Client: The target is a type II toxin-antitoxin system RelE/ParE family toxin from Raoultibacter: MIFLAVRLTMLDYVIGPAMRKDLKKIKSKDLAQIISAAIDSIREDPSCGTAKVGDLAGLVVYRFSHKGVSYRLGYYYSSERSAIVFSLFDTREDFYSRAKRVYDPKTLDASGSSVS

The starting antibody Fv, numbered sequentially along each chain, is: VH: EVQLVESGGGLVQPGGSLRLSCAASGFTFRSYFMTWVRQAPGKGLEWVSYISPFGSSTYYADSVKGRFTISRDNSKNTLYLQMNSLRAEDTAVYYCARPFRFWSGGDFDVWGQGTLVTVSS VL: DIQMTQSPSSLSASVGDRVTITCQASQDIDDWLNWYQQKPGKAPKLLIYDATNLQTGVPSRFSGSGSGTDFTFTISSLQPEDIATYYCQQSYGLPATFGQGTKVEIK

Here is the predicted structure of the unmutated complex.
């Protein structure tokens, strides 16, 4: 008899300042639900996104599509907070240029709290 | 149907302790930040405390900081408020509240019916 | 903490009157402002979020406007069932503070 593997504990998370503004713009209930489900998937298995390199090293990006639009959800693990920080959400077209402007792994690791 | 049900209120002496519970159903509780709000008899609403989905981040109003502890048990879909060193000013109906935006500390679209805490000699 | 100041603290109006309540924040909160209705013995009910957006199922006689620090809540034609206390709340920062409330009564 083979036992099922024990499920990993879901990680806690926080919403970074840019991500709060991105999420506020979302008026579609359907899209909001899909984002919540994506966040839960990432919390269950943070490796499900694609780790970035170069200028964006330390950032992980989760990809999904909804009604023909491709979206990107940026996150990283903060050891200081013992939580995943969701840092950015946008369409594929805008995401990477925005990420290069706002993402700083030294700053994010050192200061990564919005509230506590 | 999305539902929140508070329990654990009652009469307690000043300096005493009480633990409130909030049973959640009809939504994915572990995905939501959750909030306690209270209302003293005949008074306005006061935001009390807020907790991240697994409890690693908590925030308290200055009026309760150091005396109250928010916690949750996601396996039981239950939010808690441990209240210590109770004062007469803590007398209120206590509500648990869920934001319609799962990450928010406001915009509460679901409230329980509340549980009354009375702190009196 | 962000302080929220409502005016007036109470008002009386006739059925059919336009009722206006104001809310002022102690700092710029953009449009991160909600309005709640609370009837006696009941939990609050969210009416308006993000200053201007009507929650599903809320009658169109309710509206909100403003951004920054000054916000207005309006009942275009007061109905008997609108007797309640109304609260503004900022969701810009933590704690997500409420105004003191405005009690609305029928003359």
């Amino acid at each position: 008899m083979i036992f099922l593997a024990v499920r990993l504990t879901m990680l806690d998370y926080v919403i970074g300042p840019a991500m709060r503004k991105d999420l506020k713009k979302i008026k579609s209930k359907d899209l909001a639900q899909i984002i919540s489900a994506a966040i839960d998937s990432i919390r269950e298995d943070p490796s499900c996104g694609t780790a970035k390199v170069g200028d964006l090293a330390g950032l992980v990006v989760y990809r999904f599509s909804h009604k023909g639009v491709s979206y990107r959800l940026g996150y990283y693990y903060s050891s200081e907070r013992s939580a995943i920080v969701f840092s950015l959400f946008d369409t594929r077209e805008d995401f990477y240029s925005r990420a290069k402007r706002v993402y700083d792994p030294k700053t994010l690791d050192a200061s990564g709290s919005s509230v506590s | 149907e999305v539902q929140l049900v508070e329990s654990g209120g009652g009469l307690v002496q000043p300096g005493g302790s009480l633990r409130l519970s909030c049973a959640a159903s009809g939504f994915t509780f572990r995905s939501y930040f959750m909030t306690w709000v209270r209302q003293a008899p005949g008074k306005g609403l006061e935001w009390v405390s807020y907790i991240s989905p697994f409890g690693s981040s908590t925030y308290y109003a200055d009026s309760v900081k150091g005396r109250f502890t928010i916690s949750r048990d996601n396996s039981k879909n239950t939010l808690y408020l441990q209240m210590n060193s109770l004062r007469a000013e803590d007398t209120a109906v206590y509500y648990c509240a869920r934001p319609f935006r799962f990450w928010s500390g406001g915009d509460f679209d679901v409230w329980g019916q509340g549980t009354l805490v009375t702190v009196s000699s | 903490d962000i302080q929220m100041t409502q005016s007036p603290s109470s008002l009386s109006a006739s059925v059919g009157d336009r009722v206006t309540i104001t809310c002022q924040a102690s700092q710029d909160i953009d449009d991160w402002l909600n309005w709640y209705q609370q009837k006696p013995g009941k939990a609050p009910k969210l009416l308006i979020y993000d200053a201007t957006n009507l929650q599903t199922g809320v009658p169109s006689r309710f509206s909100g406007s403003g951004s920054g620090t000054d916000f207005t809540f309006t009942i275009s034609s007061l109905q008997p069932e609108d007797i309640a206390t109304y609260y503004c709340q900022q969701s810009y920062g933590l704690p997500a503070t409420f105004g003191q409330g405005t009690k609305v009564e029928i003359k």

Consultant: The structures and binding outcomes here are all predictions, with no experimental measurements behind them.

Client: The first trial puts tyrosine in place of heavy Phe102, which rests against target Tyr13, Ser36 and Ile39. Is the variant a stronger or weaker binder than the starting design, our reference?

Consultant: A weaker one, as predicted, so phenylalanine stays. No reliable pose emerges, but the added hydroxyl may make an already bulky side chain too long for this spot.

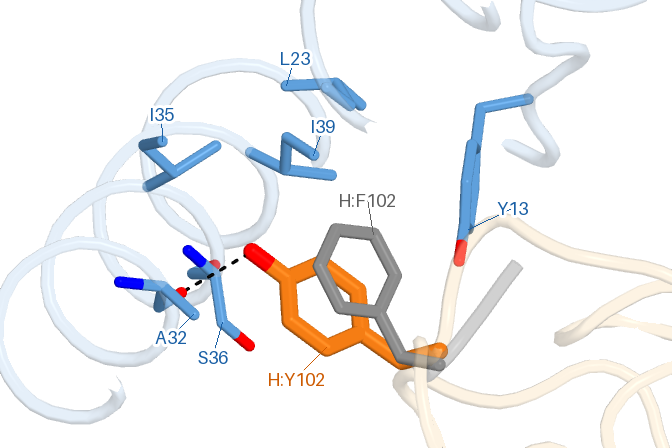
Tyrosine (orange) in place of heavy Phe102 (gray), with target residues including Tyr13, Ser36 and Ile39 in blue. Dashes in these pictures mark polar contacts in a single prediction; only those that persist from model to model count as bonds in the text.

Client: Next come lysine in place of heavy Ser57, which grazes target Asp12, and phenylalanine in place of light Leu94, which has no stable contact. Is the pair harmful or helpful?

Consultant: Harmful, the predictions suggest, and neither is kept. The variant's placement is uncertain, so contacts cannot say which mutation is responsible.

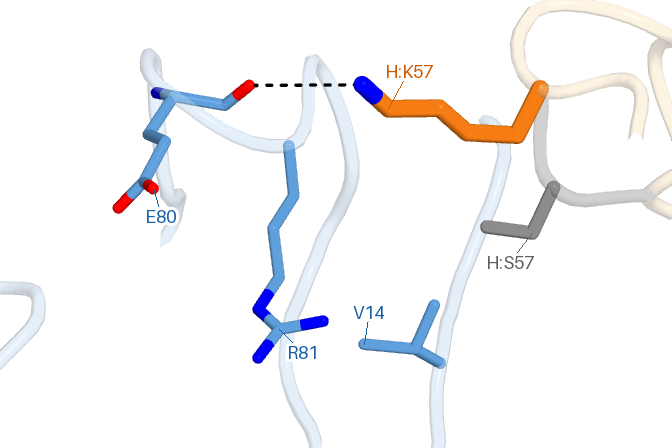
Lysine in place of heavy Ser57, with target Val14, Glu80 and Arg81.

Client: Heavy Gly105 makes no lasting contact with the target. Is tyrosine in its place an upgrade or a downgrade?

Consultant: A predicted upgrade, and it becomes the reference. The tyrosine lies against target Arg20 and hydrogen-bonds to it. Aromatic rings pair well with arginine's flat, charged group, so the gain probably comes from putting an idle position to work.

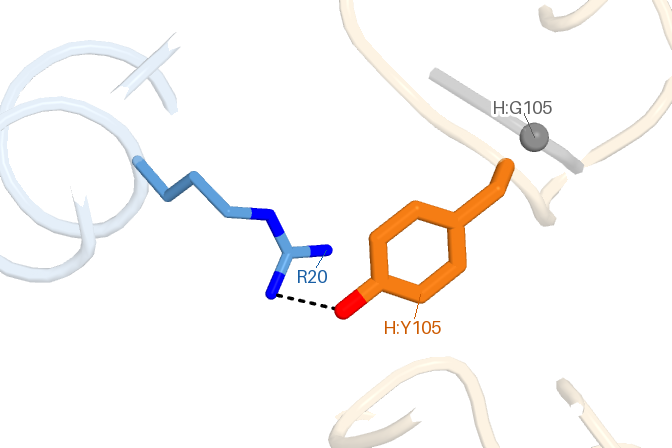
Tyrosine in place of heavy Gly105, with target Arg20.

Client: Heavy Trp103 touches target Ile15, Arg20, Leu23 and Lys24, while light Trp32 meets target Arg20, Lys21 and Lys24. How would serine in place of the first and glutamine in place of the second change engagement?

Consultant: They greatly weaken predicted engagement, so both tryptophans stay. There is no dependable pose. Smaller polar residues probably cannot replace broad rings lying over hydrophobic and long basic side chains, though the two losses cannot be weighed separately.

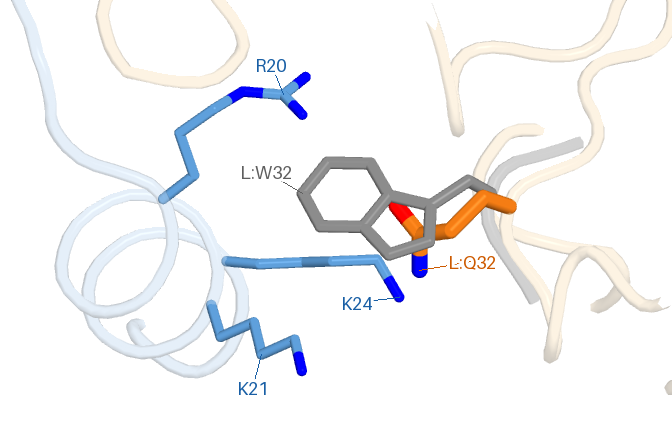
Glutamine in place of light Trp32, laid onto the earlier design's pose, with target Arg20, Lys21 and Lys24.

Client: Now tyrosine in place of heavy Phe54 accompanies lysine in place of heavy Ser57. The phenylalanine contacts target Met10, Asp12 and Arg43, its backbone hydrogen-bonding to Asp12; the serine brushes target Asp12 and Val14. Should we consider this a downgrade?

Consultant: Yes, a large predicted downgrade, and it is dropped. No clear pose is available to explain it. This lysine has now appeared in two losing pairs, which makes it suspect without isolating its effect.

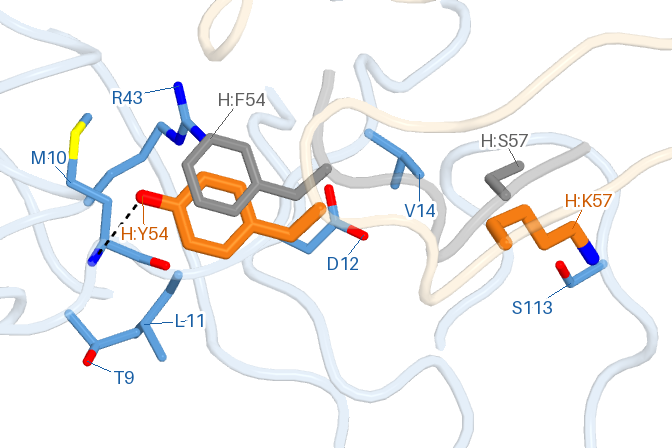
Tyrosine and lysine in place of heavy Phe54 and Ser57, with target residues including Met10, Asp12, Val14 and Arg43.

Client: Heavy Ser56 sits against target Asp12, hydrogen-bonding through both backbone and side chain. Does glycine in its place weaken or strengthen the association?

Consultant: It does neither in the predictions, and the reference keeps serine. Glycine retains only the backbone bond to Asp12, which suggests that the hydroxyl adds little here.

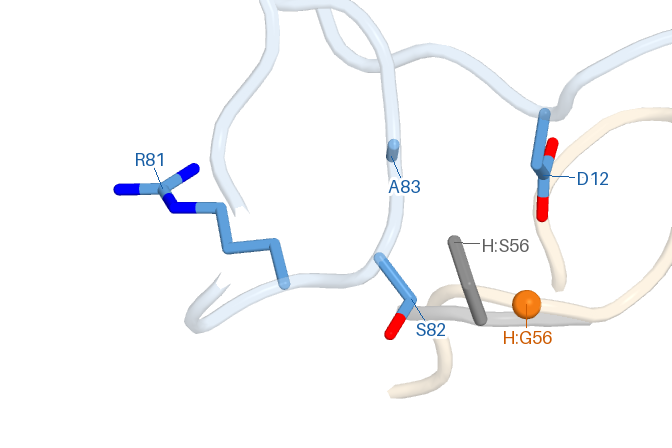
Glycine in place of heavy Ser56, with target Asp12, Arg81, Ser82 and Ala83.

Client: Take glycine in place of heavy Phe54 with isoleucine in place of heavy Phe102. The former ring touches target Met10, Asp12 and Arg43, the latter target Tyr13, Ser36 and Ile39. Is this a stronger binder than the reference, or a weaker one?

Consultant: A stronger one, as modelled, and both mutations carry forward. Glycine keeps the backbone bond to target Asp12, and isoleucine leans on target Ser36. Packing is lost, so the contacts alone do not explain the gain. Shedding bulk at either position may let the loops settle more comfortably.

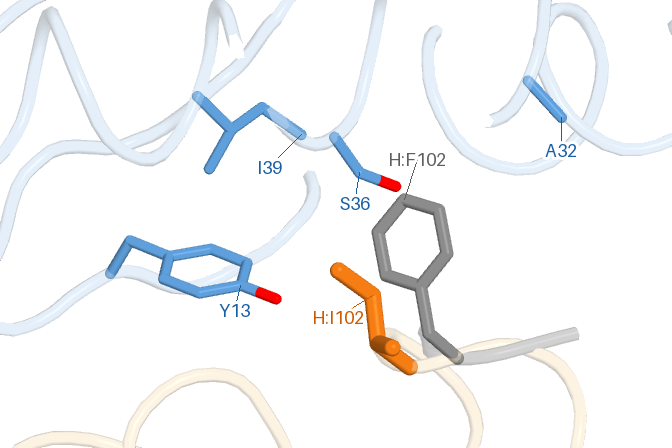
Isoleucine in place of heavy Phe102, with target Tyr13, Ala32, Ser36 and Ile39.

Client: Heavy Ser57 still only skims target Asp12 and Val14. Is asparagine in its place harmful or helpful?

Consultant: Very helpful, according to the predictions, and this is the new reference. Asparagine hydrogen-bonds to target Asp12 and to both the side chain and backbone of target Arg81, while resting on Val14. Heavy Ser56 loses its side-chain bond to Asp12, which already looked dispensable. The amide reaches farther than serine and both donates and accepts hydrogen bonds, which probably lets it bridge these two stretches of the target.

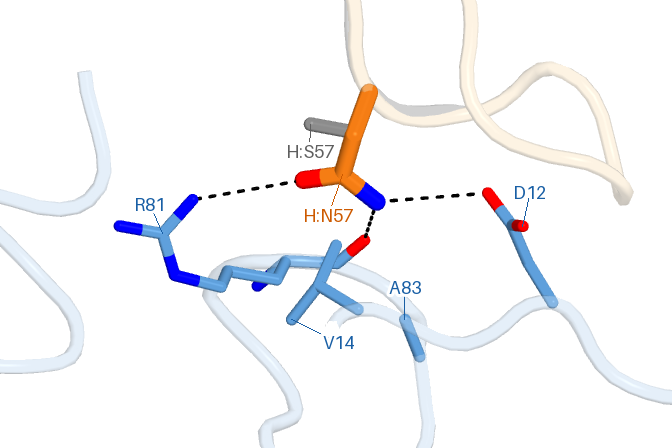
Asparagine in place of heavy Ser57, with target Asp12, Val14, Arg81 and Ala83.

Client: The next trial has threonine in place of heavy Ser52, which hydrogen-bonds to target Asp12, and leucine in place of heavy Tyr59, which has no consistent contact. An upgrade or a downgrade?

Consultant: A computed downgrade, so the reference stands. Threonine keeps the bond and leucine finds no steady partner, leaving the cause unclear. An extra methyl group might crowd the loop, or the lost ring might have supported it.

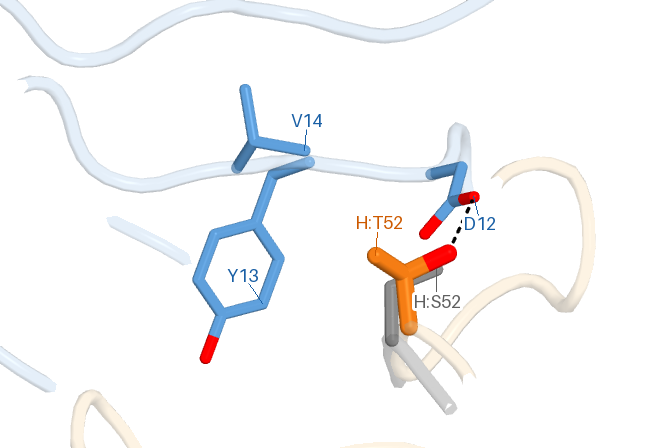
Threonine in place of heavy Ser52, with target Asp12, Tyr13 and Val14.

Client: Heavy Phe33 lies against target Tyr13, and heavy Ile102 against target Ser36. How would tyrosine in place of Phe33 and asparagine in place of Ile102 change engagement?

Consultant: They are predicted to weaken it, and neither is kept. Tyrosine hydrogen-bonds to the backbone of target Ile15 and asparagine to target Ser36, but the old packing disappears, and heavy Asn57 loses its side-chain bond to target Arg81. The new bonds may not repay those losses and the cost of taking polar groups out of water.

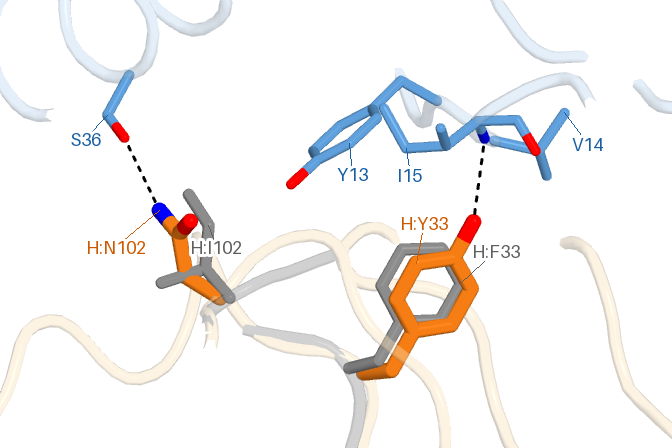
Tyrosine and asparagine in place of heavy Phe33 and Ile102, with target Tyr13, Val14, Ile15 and Ser36.

Client: Heavy Pro53 also rests on target Tyr13. Should isoleucine in its place be considered a downgrade?

Consultant: Yes, a steep one in the predictions, so proline stays. Isoleucine still meets Tyr13, and heavy Ser56 gains hydrogen bonds to target Asp12 and the backbones of Arg81 and Ser82. However, heavy Arg30 lets go of target Met10 and Arg43, and heavy Ser31 loses its backbone bond to Tyr13. Proline's rigidity probably keeps the first and second heavy-chain loops seated together.

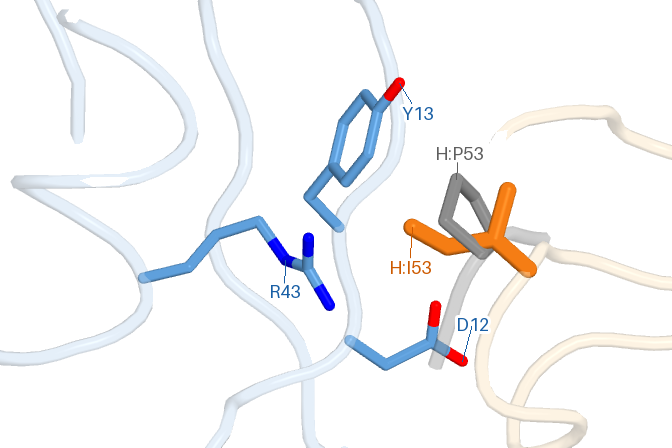
Isoleucine in place of heavy Pro53, with target Asp12, Tyr13 and Arg43.

Client: Consider threonine in place of heavy Ile102, which touches target Ser36, with alanine in place of heavy Asp109, which has no regular contact. Does that weaken or strengthen the association?

Consultant: It strengthens the modelled association, and both join the reference. Threonine hydrogen-bonds to target Ser36 and, through its backbone, to target Tyr13. Neighbouring heavy Trp103 gains packing against Ala32, Ile35 and Ser36 on a target helix. A small polar residue may help the tryptophan settle there, though the alanine could also contribute indirectly.

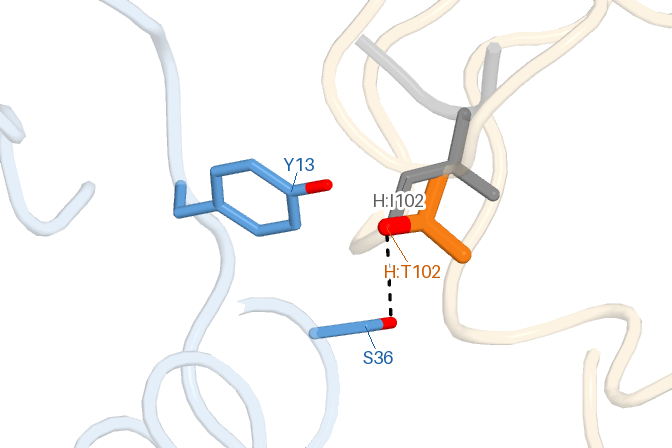
Threonine in place of heavy Ile102, with target Tyr13 and Ser36.

Client: Heavy Gly54 makes a backbone hydrogen bond to target Asp12. With proline in its place, is the binder stronger or weaker?

Consultant: Far weaker, by prediction, and glycine stays. The pose is unresolved, but proline lacks the backbone amide hydrogen that glycine and phenylalanine can both offer an aspartate. It may also distort the turn, especially beside heavy Pro53.

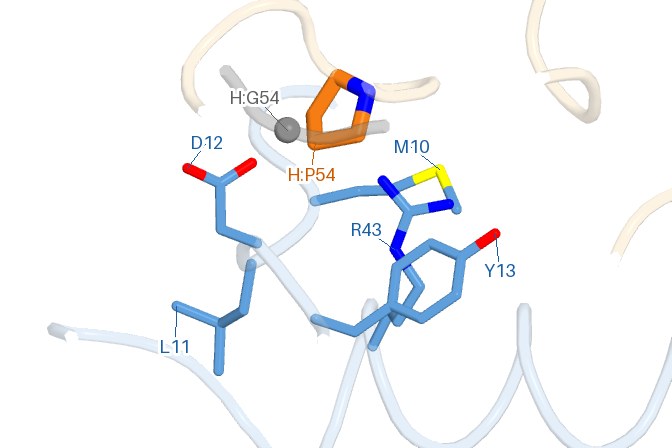
Proline in place of heavy Gly54, with target residues including Met10, Asp12, Tyr13 and Arg43.

Client: Heavy Tyr59 now makes glancing contact with target Arg81. Is phenylalanine in its place harmful or helpful?

Consultant: Neither, the predictions suggest, so tyrosine remains. Phenylalanine has no persistent contact, and heavy Trp103 loses its packing with target Ser36. That contact and the hydroxyl both seem to matter little.

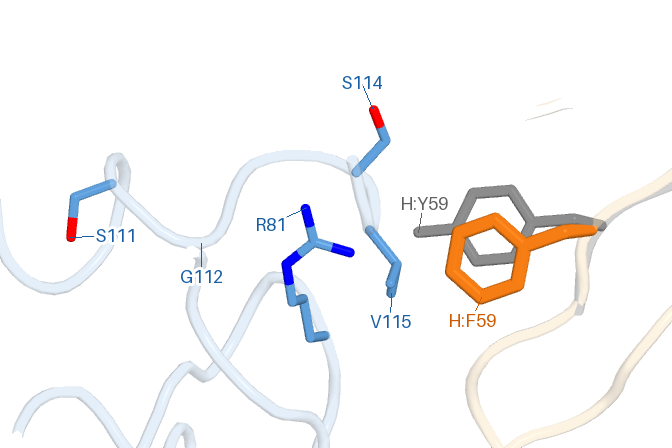
Phenylalanine in place of heavy Tyr59, with target residues including Arg81, Ser111 and Val115.

Client: Heavy Thr102 hydrogen-bonds to target Ser36 and, by its backbone, to target Tyr13. Is aspartate in its place an upgrade or a downgrade?

Consultant: Neither; it is a predicted sideways move, and threonine stays. Aspartate makes the same bonds, although heavy Ser31 loses its bond to target Asp40. Either short polar side chain seems able to fill this role.

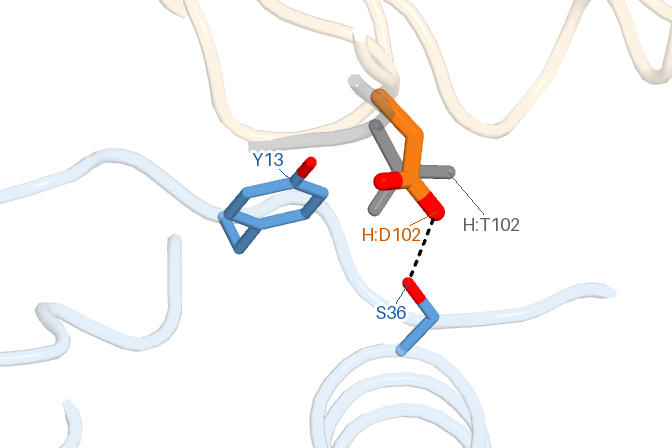
Aspartate in place of heavy Thr102, with target Tyr13 and Ser36.

Client: Which design is best overall?

Consultant: The one carrying heavy Gly54, Asn57, Thr102, Tyr105 and Ala109, with the light chain unchanged. It is predicted to bind far better than the start, with a confidently modelled interface: VH: EVQLVESGGGLVQPGGSLRLSCAASGFTFRSYFMTWVRQAPGKGLEWVSYISPGGSNTYYADSVKGRFTISRDNSKNTLYLQMNSLRAEDTAVYYCARPFRTWSYGDFAVWGQGTLVTVSS VL: DIQMTQSPSSLSASVGDRVTITCQASQDIDDWLNWYQQKPGKAPKLLIYDATNLQTGVPSRFSGSGSGTDFTFTISSLQPEDIATYYCQQSYGLPATFGQGTKVEIK

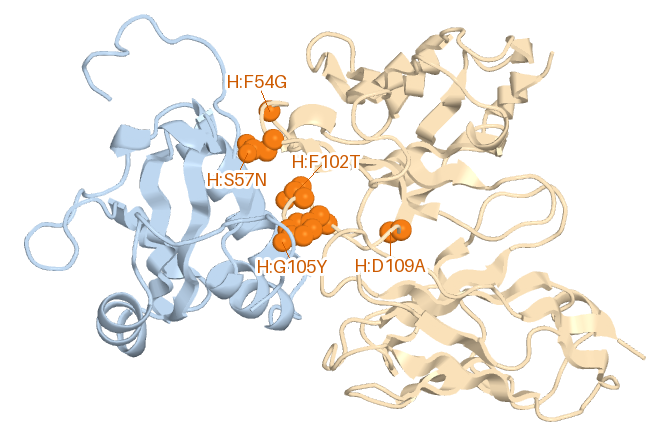
The whole final complex, with the target pale blue, the binder pale orange and side chains that differ from the start as orange spheres.

Client: So what does this target want from a binder?

Consultant: The predictions favor a compact loop of hydrogen-bond donors around target Asp12: the heavy Ser52 hydroxyl, the backbone of heavy 54 to 56, and an asparagine at heavy 57 that also reaches target Val14 and Arg81. Heavy Pro53 and Phe33 supply nonpolar surfaces for target Tyr13, with heavy Arg30 and Ser31 holding on alongside.

Along the target's helices, they favor a short hydrogen-bonding residue at heavy 102, threonine or aspartate, beside a large hydrophobic ring at heavy 103. Target Arg20 and Lys24 suit aromatic partners, here heavy Tyr105 and light Trp32, with light Asp31 and Asp50 balancing the lysine's charge.

They argue against proline at heavy 54, isoleucine at heavy 53, tyrosine at heavy 102 and removing both interface tryptophans. Lysine at heavy 57 and the other mutations seen only in losing pairs deserve caution, though their separate effects are unknown. A new hydrogen bond is no guarantee of better predicted binding when established contacts are given up for it.